Biochemist: The target is a YbaB/EbfC DNA-binding family protein from Microbacterium.

Target sequence: MSMKQETDGHPADNLALASVLVGSLPRTLMTQEAPTRYTVEAVFSRRPGGDEVRGLLGPETREILASSGYPNVALVVSDRRLEIHNTNLEELREGLARVLAMRLAEISELTRSAKEASASSARSVAARELERVAAVTELAEMVSFAIPPMPDDGADQRARTYRSQIEAWSGTTSAPR

Starting minibinder sequence: SYVVFLPGPVPEELSAKIDRLKDLLDQGEISKDEFLEAAFKAIREAREAAGEDADFDYVFYFH

Predicted starting complex, target first:
């Protein structure tokens, strides 16, 4: 096992949220002008793939957010950032951060399982194509355009017969047909 | 590139509003934050008007 393999069975490449971008927060927080709701940006552990973005922004995530008490929270993905709209830091601390982390873990597992199934299917298709090509190649190699050799006795006999026929035609009455 | 659609027919009025907001964003007349604020408001209002059977959404992904 290399030093890079995980010890808990989770791949190092799972998609997760790492940290809140403090610089993206309203500058008025902890003052009398602070908004009660605002956007919080968090950084992904890596750039999400297209399938992961579709899962995270899909209707199942909306249902999870609504049933967890966050029906008006909206998500936007921007490069390596998750923008969490219409929330606040208290709401994230109280439960929303855990809901999002659990959803990303679920999406990571679904994506990994789908990728493994697709790779297995592709290997099976490739193996069948190699078998098909080998069978076709073997059959093609059995095709011959060679002219079979004729026995010398047969050729000589036909030549003698032909000469006899020619002599009969020139020395007799009309040839049949 | 941006905009990801979910299943279900989108109300024509909502689609027209989002298209106008996309035009303004592409022309540089509004910022990304202004676009998102207006778009989410329109989507929320349309979903509230459709009630329990709202099965449409707009979601956004910026590359």
């Amino acid at each position: 096992m290399s030093m890079k393999q995980e010890t808990d069975g989770h791949p190092a490449d799972n998609l997760a949220l790492a940290s809140v971008l403090v610089g993206s927060l309203p500058r008025t927080l902890m003052t009398q002008e602070a908004p009660t709701r605002y956007t919080v940006e968090a950084v992904f552990s890596r750039r999400p793939g297209g399938d992961e973005v579709r899962g995270l922004l899909g209707p199942e995530t909306r249902e999870i957010l609504a049933s967890s008490g966050y029906p008006n929270v909206a998500l936007v993905v921007s490069d390596r950032r998750l923008e969490i709209h219409n929330t606040n830091l208290e709401e994230l601390r109280e439960g929303l951060a855990r809901v999002l982390a659990m959803r990303l873990a679920e999406i990571s597992e679904l994506t990994r399982s789908a990728k493994e199934a697709s790779a297995s299917s592709a290997r099976s298709v490739a193996a069948r194509e190699l078998e098909r090509v080998a069978a076709v190649t073997e059959l093609a190699e059995m095709v011959s355009f060679a002219i079979p050799p004729m026995p010398d006795d047969g050729a000589d006999q036909r030549a003698r017969t032909y000469r006899s026929q020619i002599e009969a035609w020139s020395g007799t009455t009309s040839a049949p047909r | 590139s941006y905009v990801v659609f979910l299943p279900g027919p989108v109300p024509e009025e909502l689609s027209a509003k989002i298209d106008r907001l996309k035009d303004l964003l592409d022309q540089g007349e509004i910022s990304k934050d202004e676009f998102l604020e207006a778009a989410f408001k329109a989507i929320r209002e349309a979903r509230e008007a459709a009630g329990e059977d709202a099965d449409f959404d707009y979601v956004f992904y910026f590359h």

Structural biologist: The structures and binding effects here are computed rather than measured, so they may be mistaken.

Biochemist: The binder's Arg44 has no steady contact, while its Phe60 grazes target Leu57, Val76 and Val77. What verdict would you give R44V with F60Y?

Structural biologist: Unfavourable; predicted binding drops sharply, and the starting design remains the current lead. No reliable bound structure emerges. The added hydroxyl may suit those nonpolar neighbours poorly, or valine may weaken the binder's second helix.

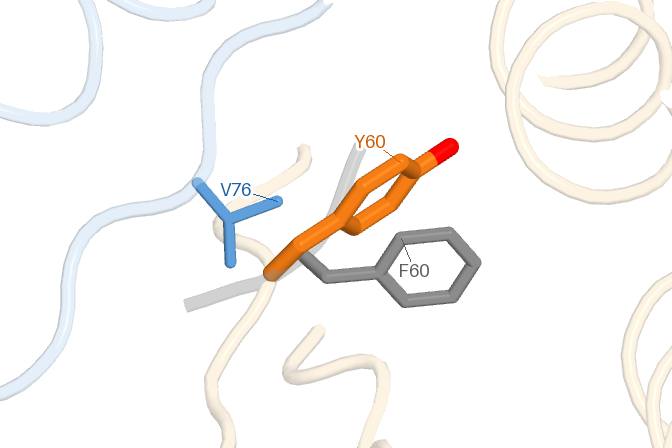
F60Y beside target Val76, with the old side chain gray, the new one orange and the target's residues blue. Dashes in these pictures mark polar contacts in a single prediction; the text follows the consensus of the predictions, so the two can differ.

Biochemist: On that helix, Leu36 rests against target Val76, and Phe40 against target Ala74, Val76 and His85. Does the L36E, F40R variant gain or lose affinity?

Structural biologist: It loses a great deal of predicted affinity and cannot be placed with confidence. Two charged side chains probably make a poor cover for this largely hydrophobic patch.

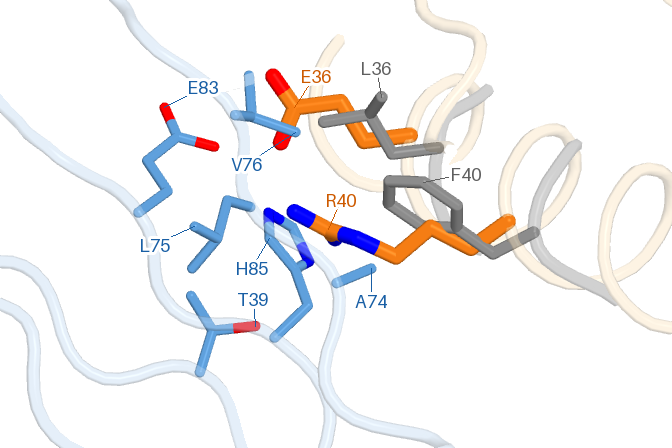
F40R and L36E laid onto the lead's pose, near target Ala74, Val76, Glu83 and His85.

Biochemist: Binder Arg47 sits near the like charge of target Arg62, and binder Arg44 has no regular partner. How does R44S with R47W change binding?

Structural biologist: It severely erodes predicted binding, leaving the complex uncertain. Removing a repulsion might have helped, so the contacts don't explain this.

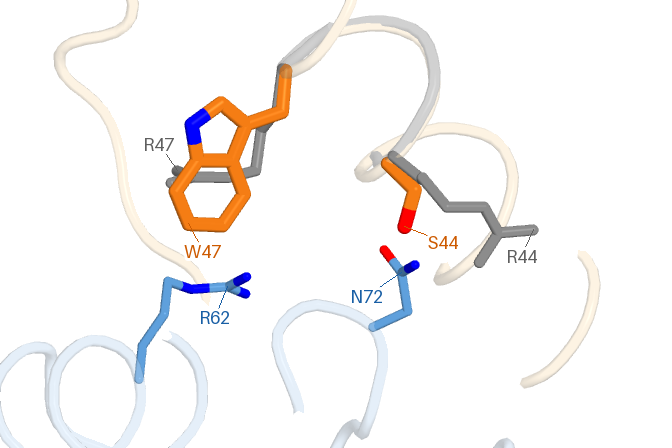
R47W and R44S superimposed on the lead's pose, with target Arg62 and Asn72.

Biochemist: Binder Phe5, in the first strand, and Leu6, just beyond it, make no lasting contact. In a binder loop, Asp57 forms a salt bridge with target Arg62. Might F5Y, L6P and D57E make a weaker binder?

Structural biologist: Not weaker; predicted to be stronger, in fact, so this becomes the current lead. Tyr5 brushes target Arg54, Pro6 has no steady contact, and Glu57 keeps the salt bridge while also lying against target Arg62. Binder Phe60 now settles onto target Val76. Glutamate's extra reach may help, though the three mutations cannot be separated.

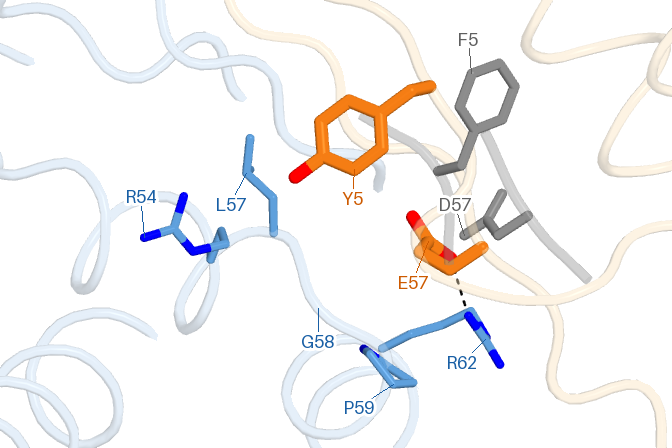
D57E and F5Y with target Arg54, Pro59 and Arg62.

Biochemist: Binder Phe40 covers the patch around target Ala74. Phe62, in the binder's second strand, contacts target Val76 and Ser78 and makes backbone hydrogen bonds to target Val77 and Asp79. What is your verdict on F40Y with F62I?

Structural biologist: Unfavourable; computed binding falls far below the lead's, with no dependable pose. Burying a hydroxyl may be costly, and isoleucine may not replace a flat ring's packing.

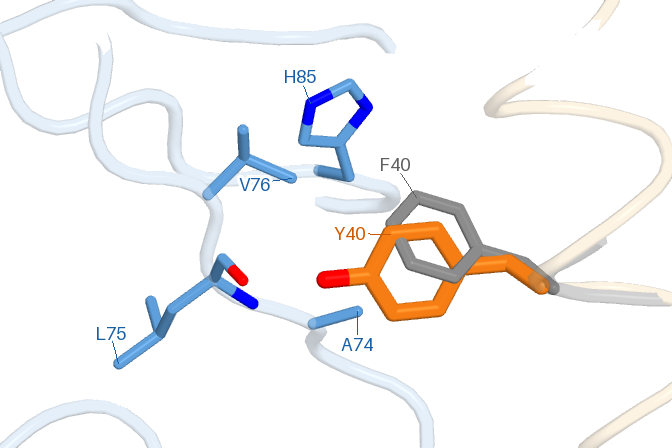
F40Y laid onto the lead's pose, beside target Ala74, Leu75, Val76 and His85.

Biochemist: Binder Leu36 meets target Val76, while Ala50, on the same binder helix, has no stable contact. Tell me whether L36Q with A50K gains or loses affinity.

Structural biologist: It is predicted to lose heavily, and its placement is unresolved. A polar amide against valine is a plausible cause, though the lysine could contribute.

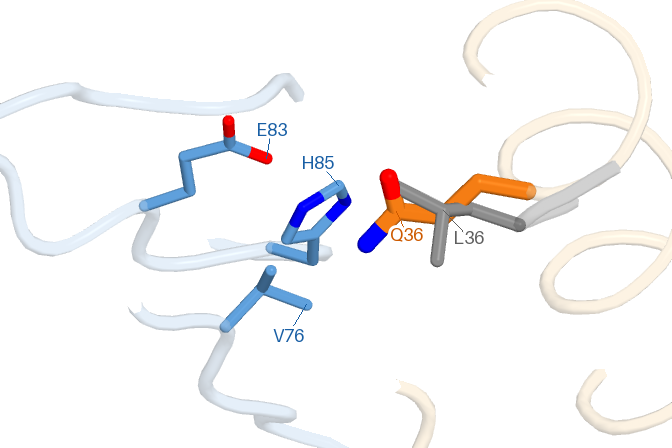
L36Q with target Val76, Glu83 and His85.

Biochemist: Besides Leu36 on target Val76, the binder has Tyr61 in its second strand, against target Val53 and Val77. Briefly, how does L36F with Y61F change binding?

Structural biologist: It greatly erodes modelled binding, and no convincing complex forms. Both replacements are hydrophobic, so that property alone seems insufficient. Leucine's shape or tyrosine's hydroxyl may matter.

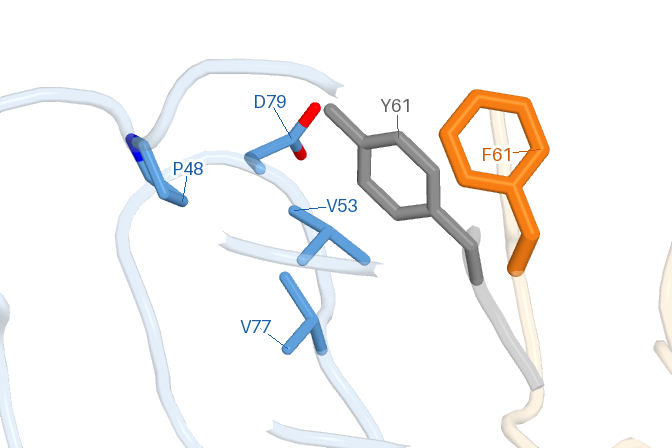
Y61F overlaid on the lead's pose, among target Pro48, Val53, Val77 and Asp79.

Biochemist: In that strand, Val59 leans on target Leu57, and the binder's terminal His63 just reaches target Asp79. I wonder whether V59I with H63K weakens binding.

Structural biologist: No, it strengthens predicted binding, and both mutations enter the current lead. Ile59 still meets target Leu57, and Lys63 only skims target Asp79. With the partners unchanged, my tentative reading is that isoleucine's extra carbon fills the space better.

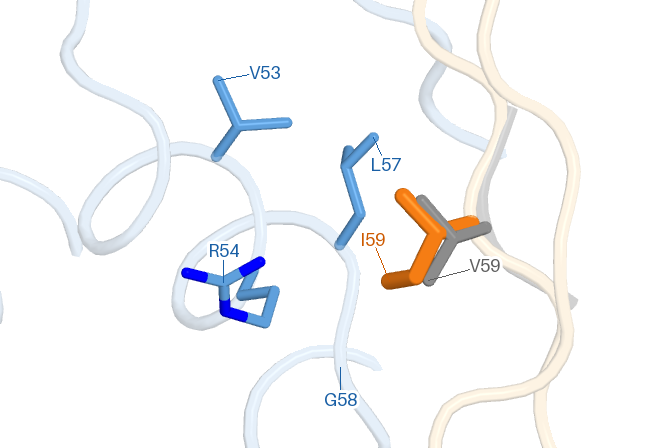
V59I with target Val53, Arg54, Leu57 and Gly58.

Biochemist: Binder Tyr5 now lies against target Arg54, and Phe56, in a binder loop, lightly touches target Arg62. How would you judge Y5D with F56D?

Structural biologist: Unfavourable; expected binding goes down steeply, without a trustworthy pose. Aspartates near arginines look attractive, but the rings may supply packing, at the interface or within the binder, that short acids cannot.

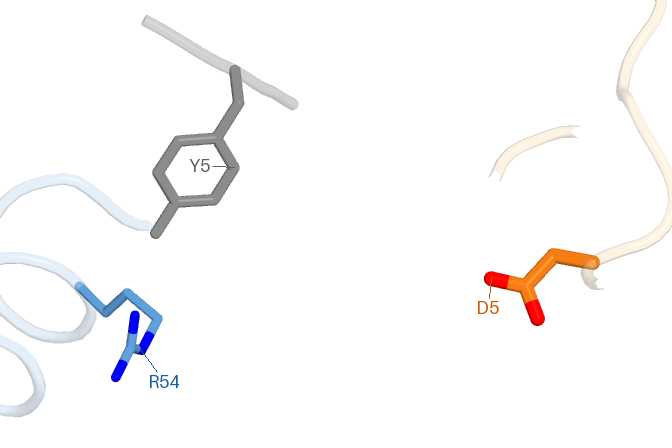
Y5D laid onto the lead's pose, next to target Arg54.

Biochemist: On the binder's second helix, Lys32 hydrogen-bonds to target Ser78 and pairs with target Glu83, close to target Arg81. Binder Arg47 now rests against target Arg62. Does K32R with R47E gain or lose affinity?

Structural biologist: It loses much of its predicted affinity, and the binding mode is unclear. Arginine may not fit lysine's polar contacts. Alternatively, binder Arg47 may be useful despite its charge, which would fit the loss in the R47W variant too.

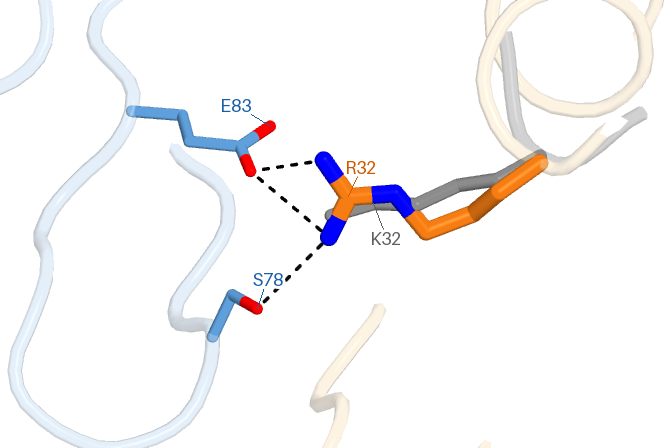
K32R with target Ser78 and Glu83.

Biochemist: Binder Phe40 contacts target Ala74, Val76 and His85. Binder Glu57 lies along target Gly58, Pro59 and Arg62, keeping its salt bridge. What does F40H with E57S do to binding?

Structural biologist: It erodes computed binding badly, with no reliable arrangement to inspect. Histidine is smaller and more polar than phenylalanine, and serine cannot form a salt bridge, so either could be responsible.

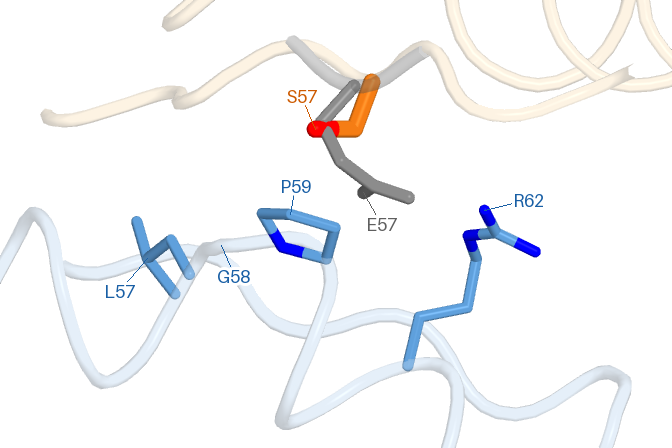
E57S superimposed on the lead's pose, by target Leu57, Gly58, Pro59 and Arg62.

Biochemist: Binder Arg47 adjoins target Arg62, and binder Tyr61 sits on target Val53 and Val77. Would R47Y with Y61W make a weaker binder?

Structural biologist: Yes, far weaker by prediction, and it finds no clear position on the target. Tryptophan may be too bulky for that site, or losing binder Arg47 may be the cost.

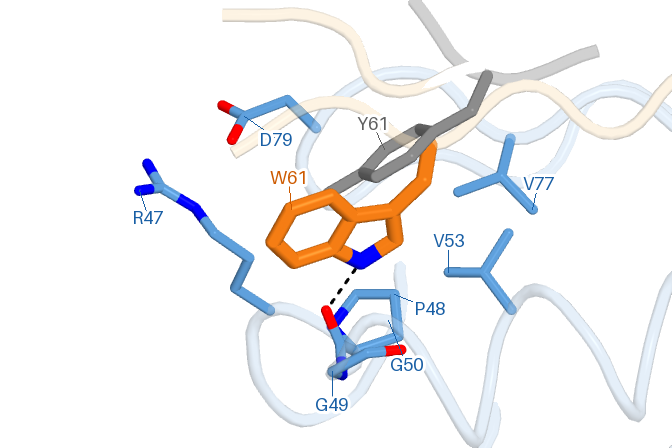
Y61W among target Arg47, Pro48, Val53, Val77 and Asp79.

Biochemist: Val3, in the binder's first strand, has no steady contact, and binder Lys63 skims target Asp79. What verdict would you give V3E with K63H?

Structural biologist: Favourable; predicted binding goes up greatly, making this the current lead. Glu3 has no steady partner either, and the restored His63 just brushes the target's Arg47 and Asp79. Elsewhere, binder Ile59 gains packing against target Arg54, and binder Lys32 is no longer close to target Arg81. A subtle shift in fit may be involved, but the mutated residues' own contacts don't explain so large a gain.

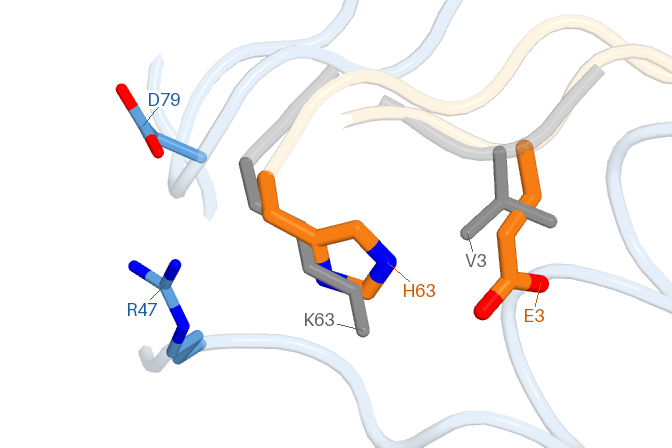
K63H and V3E, shown with target Arg47 and Asp79.

Biochemist: Along the binder's second strand, Ile59 meets target Arg54 and Leu57, Phe60 meets target Val76, and Phe62 meets target Val76 and Ser78. Both phenylalanines also form backbone hydrogen bonds with the target. Does the I59N, F60Y, F62L variant gain or lose affinity?

Structural biologist: It loses predicted affinity by a wide margin, and no credible pose remains. Added polarity and a smaller side chain probably undermine the packing that supports the strand pairing. Both variants containing F60Y fare poorly, but neither isolates it.

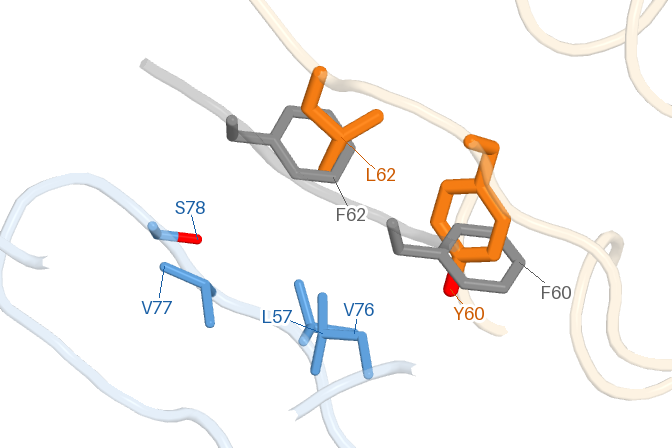
F62L and F60Y laid onto the lead's pose, with target Leu57, Val76, Val77 and Ser78.

Biochemist: In this lead, binder Phe40 touches target Ala74 and His85, and binder Phe62 keeps the contacts just described. How does F40Y with F62I change binding here?

Structural biologist: It again erodes predicted binding severely and leaves the complex undefined. The improved background does not rescue the pair, suggesting that at least one of these phenylalanines is hard to replace.

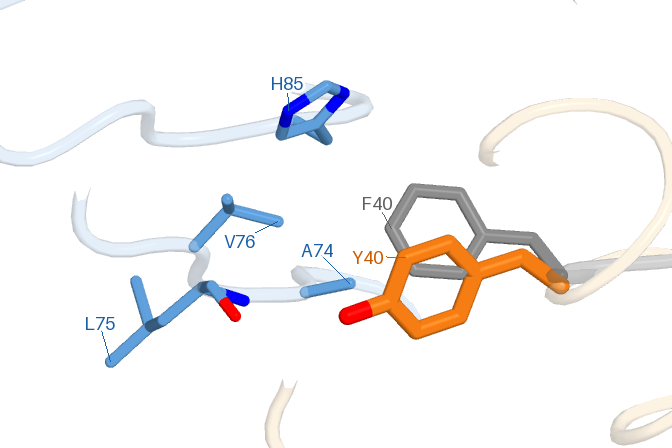
F40Y overlaid on the lead's pose, near target Ala74, Leu75, Val76 and His85.

Biochemist: In the binder's loops, Pro7 grazes target Pro59, while Glu57 lies against target Pro59 and Arg62 and forms a salt bridge with the latter. Could you tell me whether P7I with E57D weakens binding?

Structural biologist: Yes, it is modelled as a much weaker binder, so the lead stands. Ile7 only brushes target Gly58 and Pro59, and Asp57 keeps the salt bridge but loses the packing. Binder Leu36 gains contact with target His85, yet two backbone hydrogen bonds disappear, from binder Ala54 to target Arg62 and from binder Phe60 to target Val77. That fits a preference for glutamate's length, although removing proline could also loosen its loop.

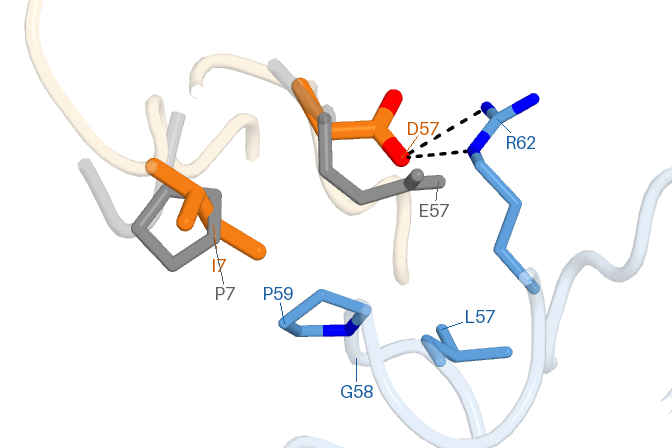
E57D and P7I with target Leu57, Gly58, Pro59 and Arg62.

Biochemist: Which design ranks highest overall?

Structural biologist: The one carrying V3E, F5Y, L6P, D57E and V59I, with His63 restored. It is predicted to bind far better than the start.

Final sequence: SYEVYPPGPVPEELSAKIDRLKDLLDQGEISKDEFLEAAFKAIREAREAAGEDADFEYIFYFH

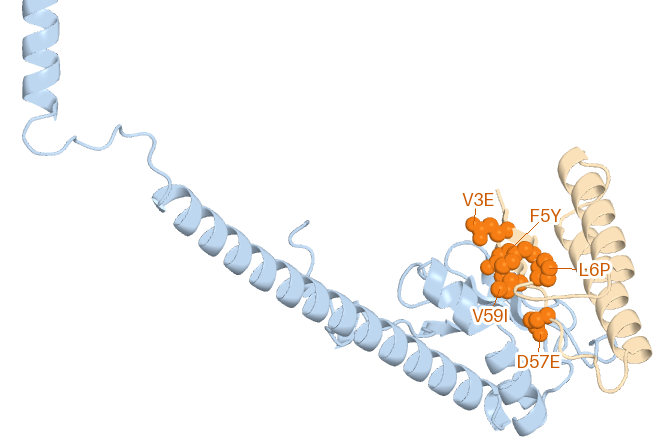
The whole final complex, with the target pale blue, the binder pale orange and the side chains that differ from the start as orange spheres.

Biochemist: So what does this target want from a binder?

Structural biologist: The predictions favour a binder strand that pairs with the backbone at target Val77 and Asp79. Its Ile59, Phe60, Tyr61 and Phe62 supply hydrophobic and aromatic cover for target Val53, Leu57, Val76 and Val77. From the binder's helix, Leu36 and Phe40 add nonpolar packing over target Val76, Ala74 and His85. At the edges, the preferred design uses Lys32 to reach target Ser78 and Glu83, and a long acidic side chain, Glu57, to both pack and pair with target Arg62.

They also favour keeping binder Arg47, despite the nearby like charge. They discourage polar or charged replacements in the hydrophobic patch, and even modest changes to its rings. Since every variant combines mutations, these preferences for individual positions remain inferences.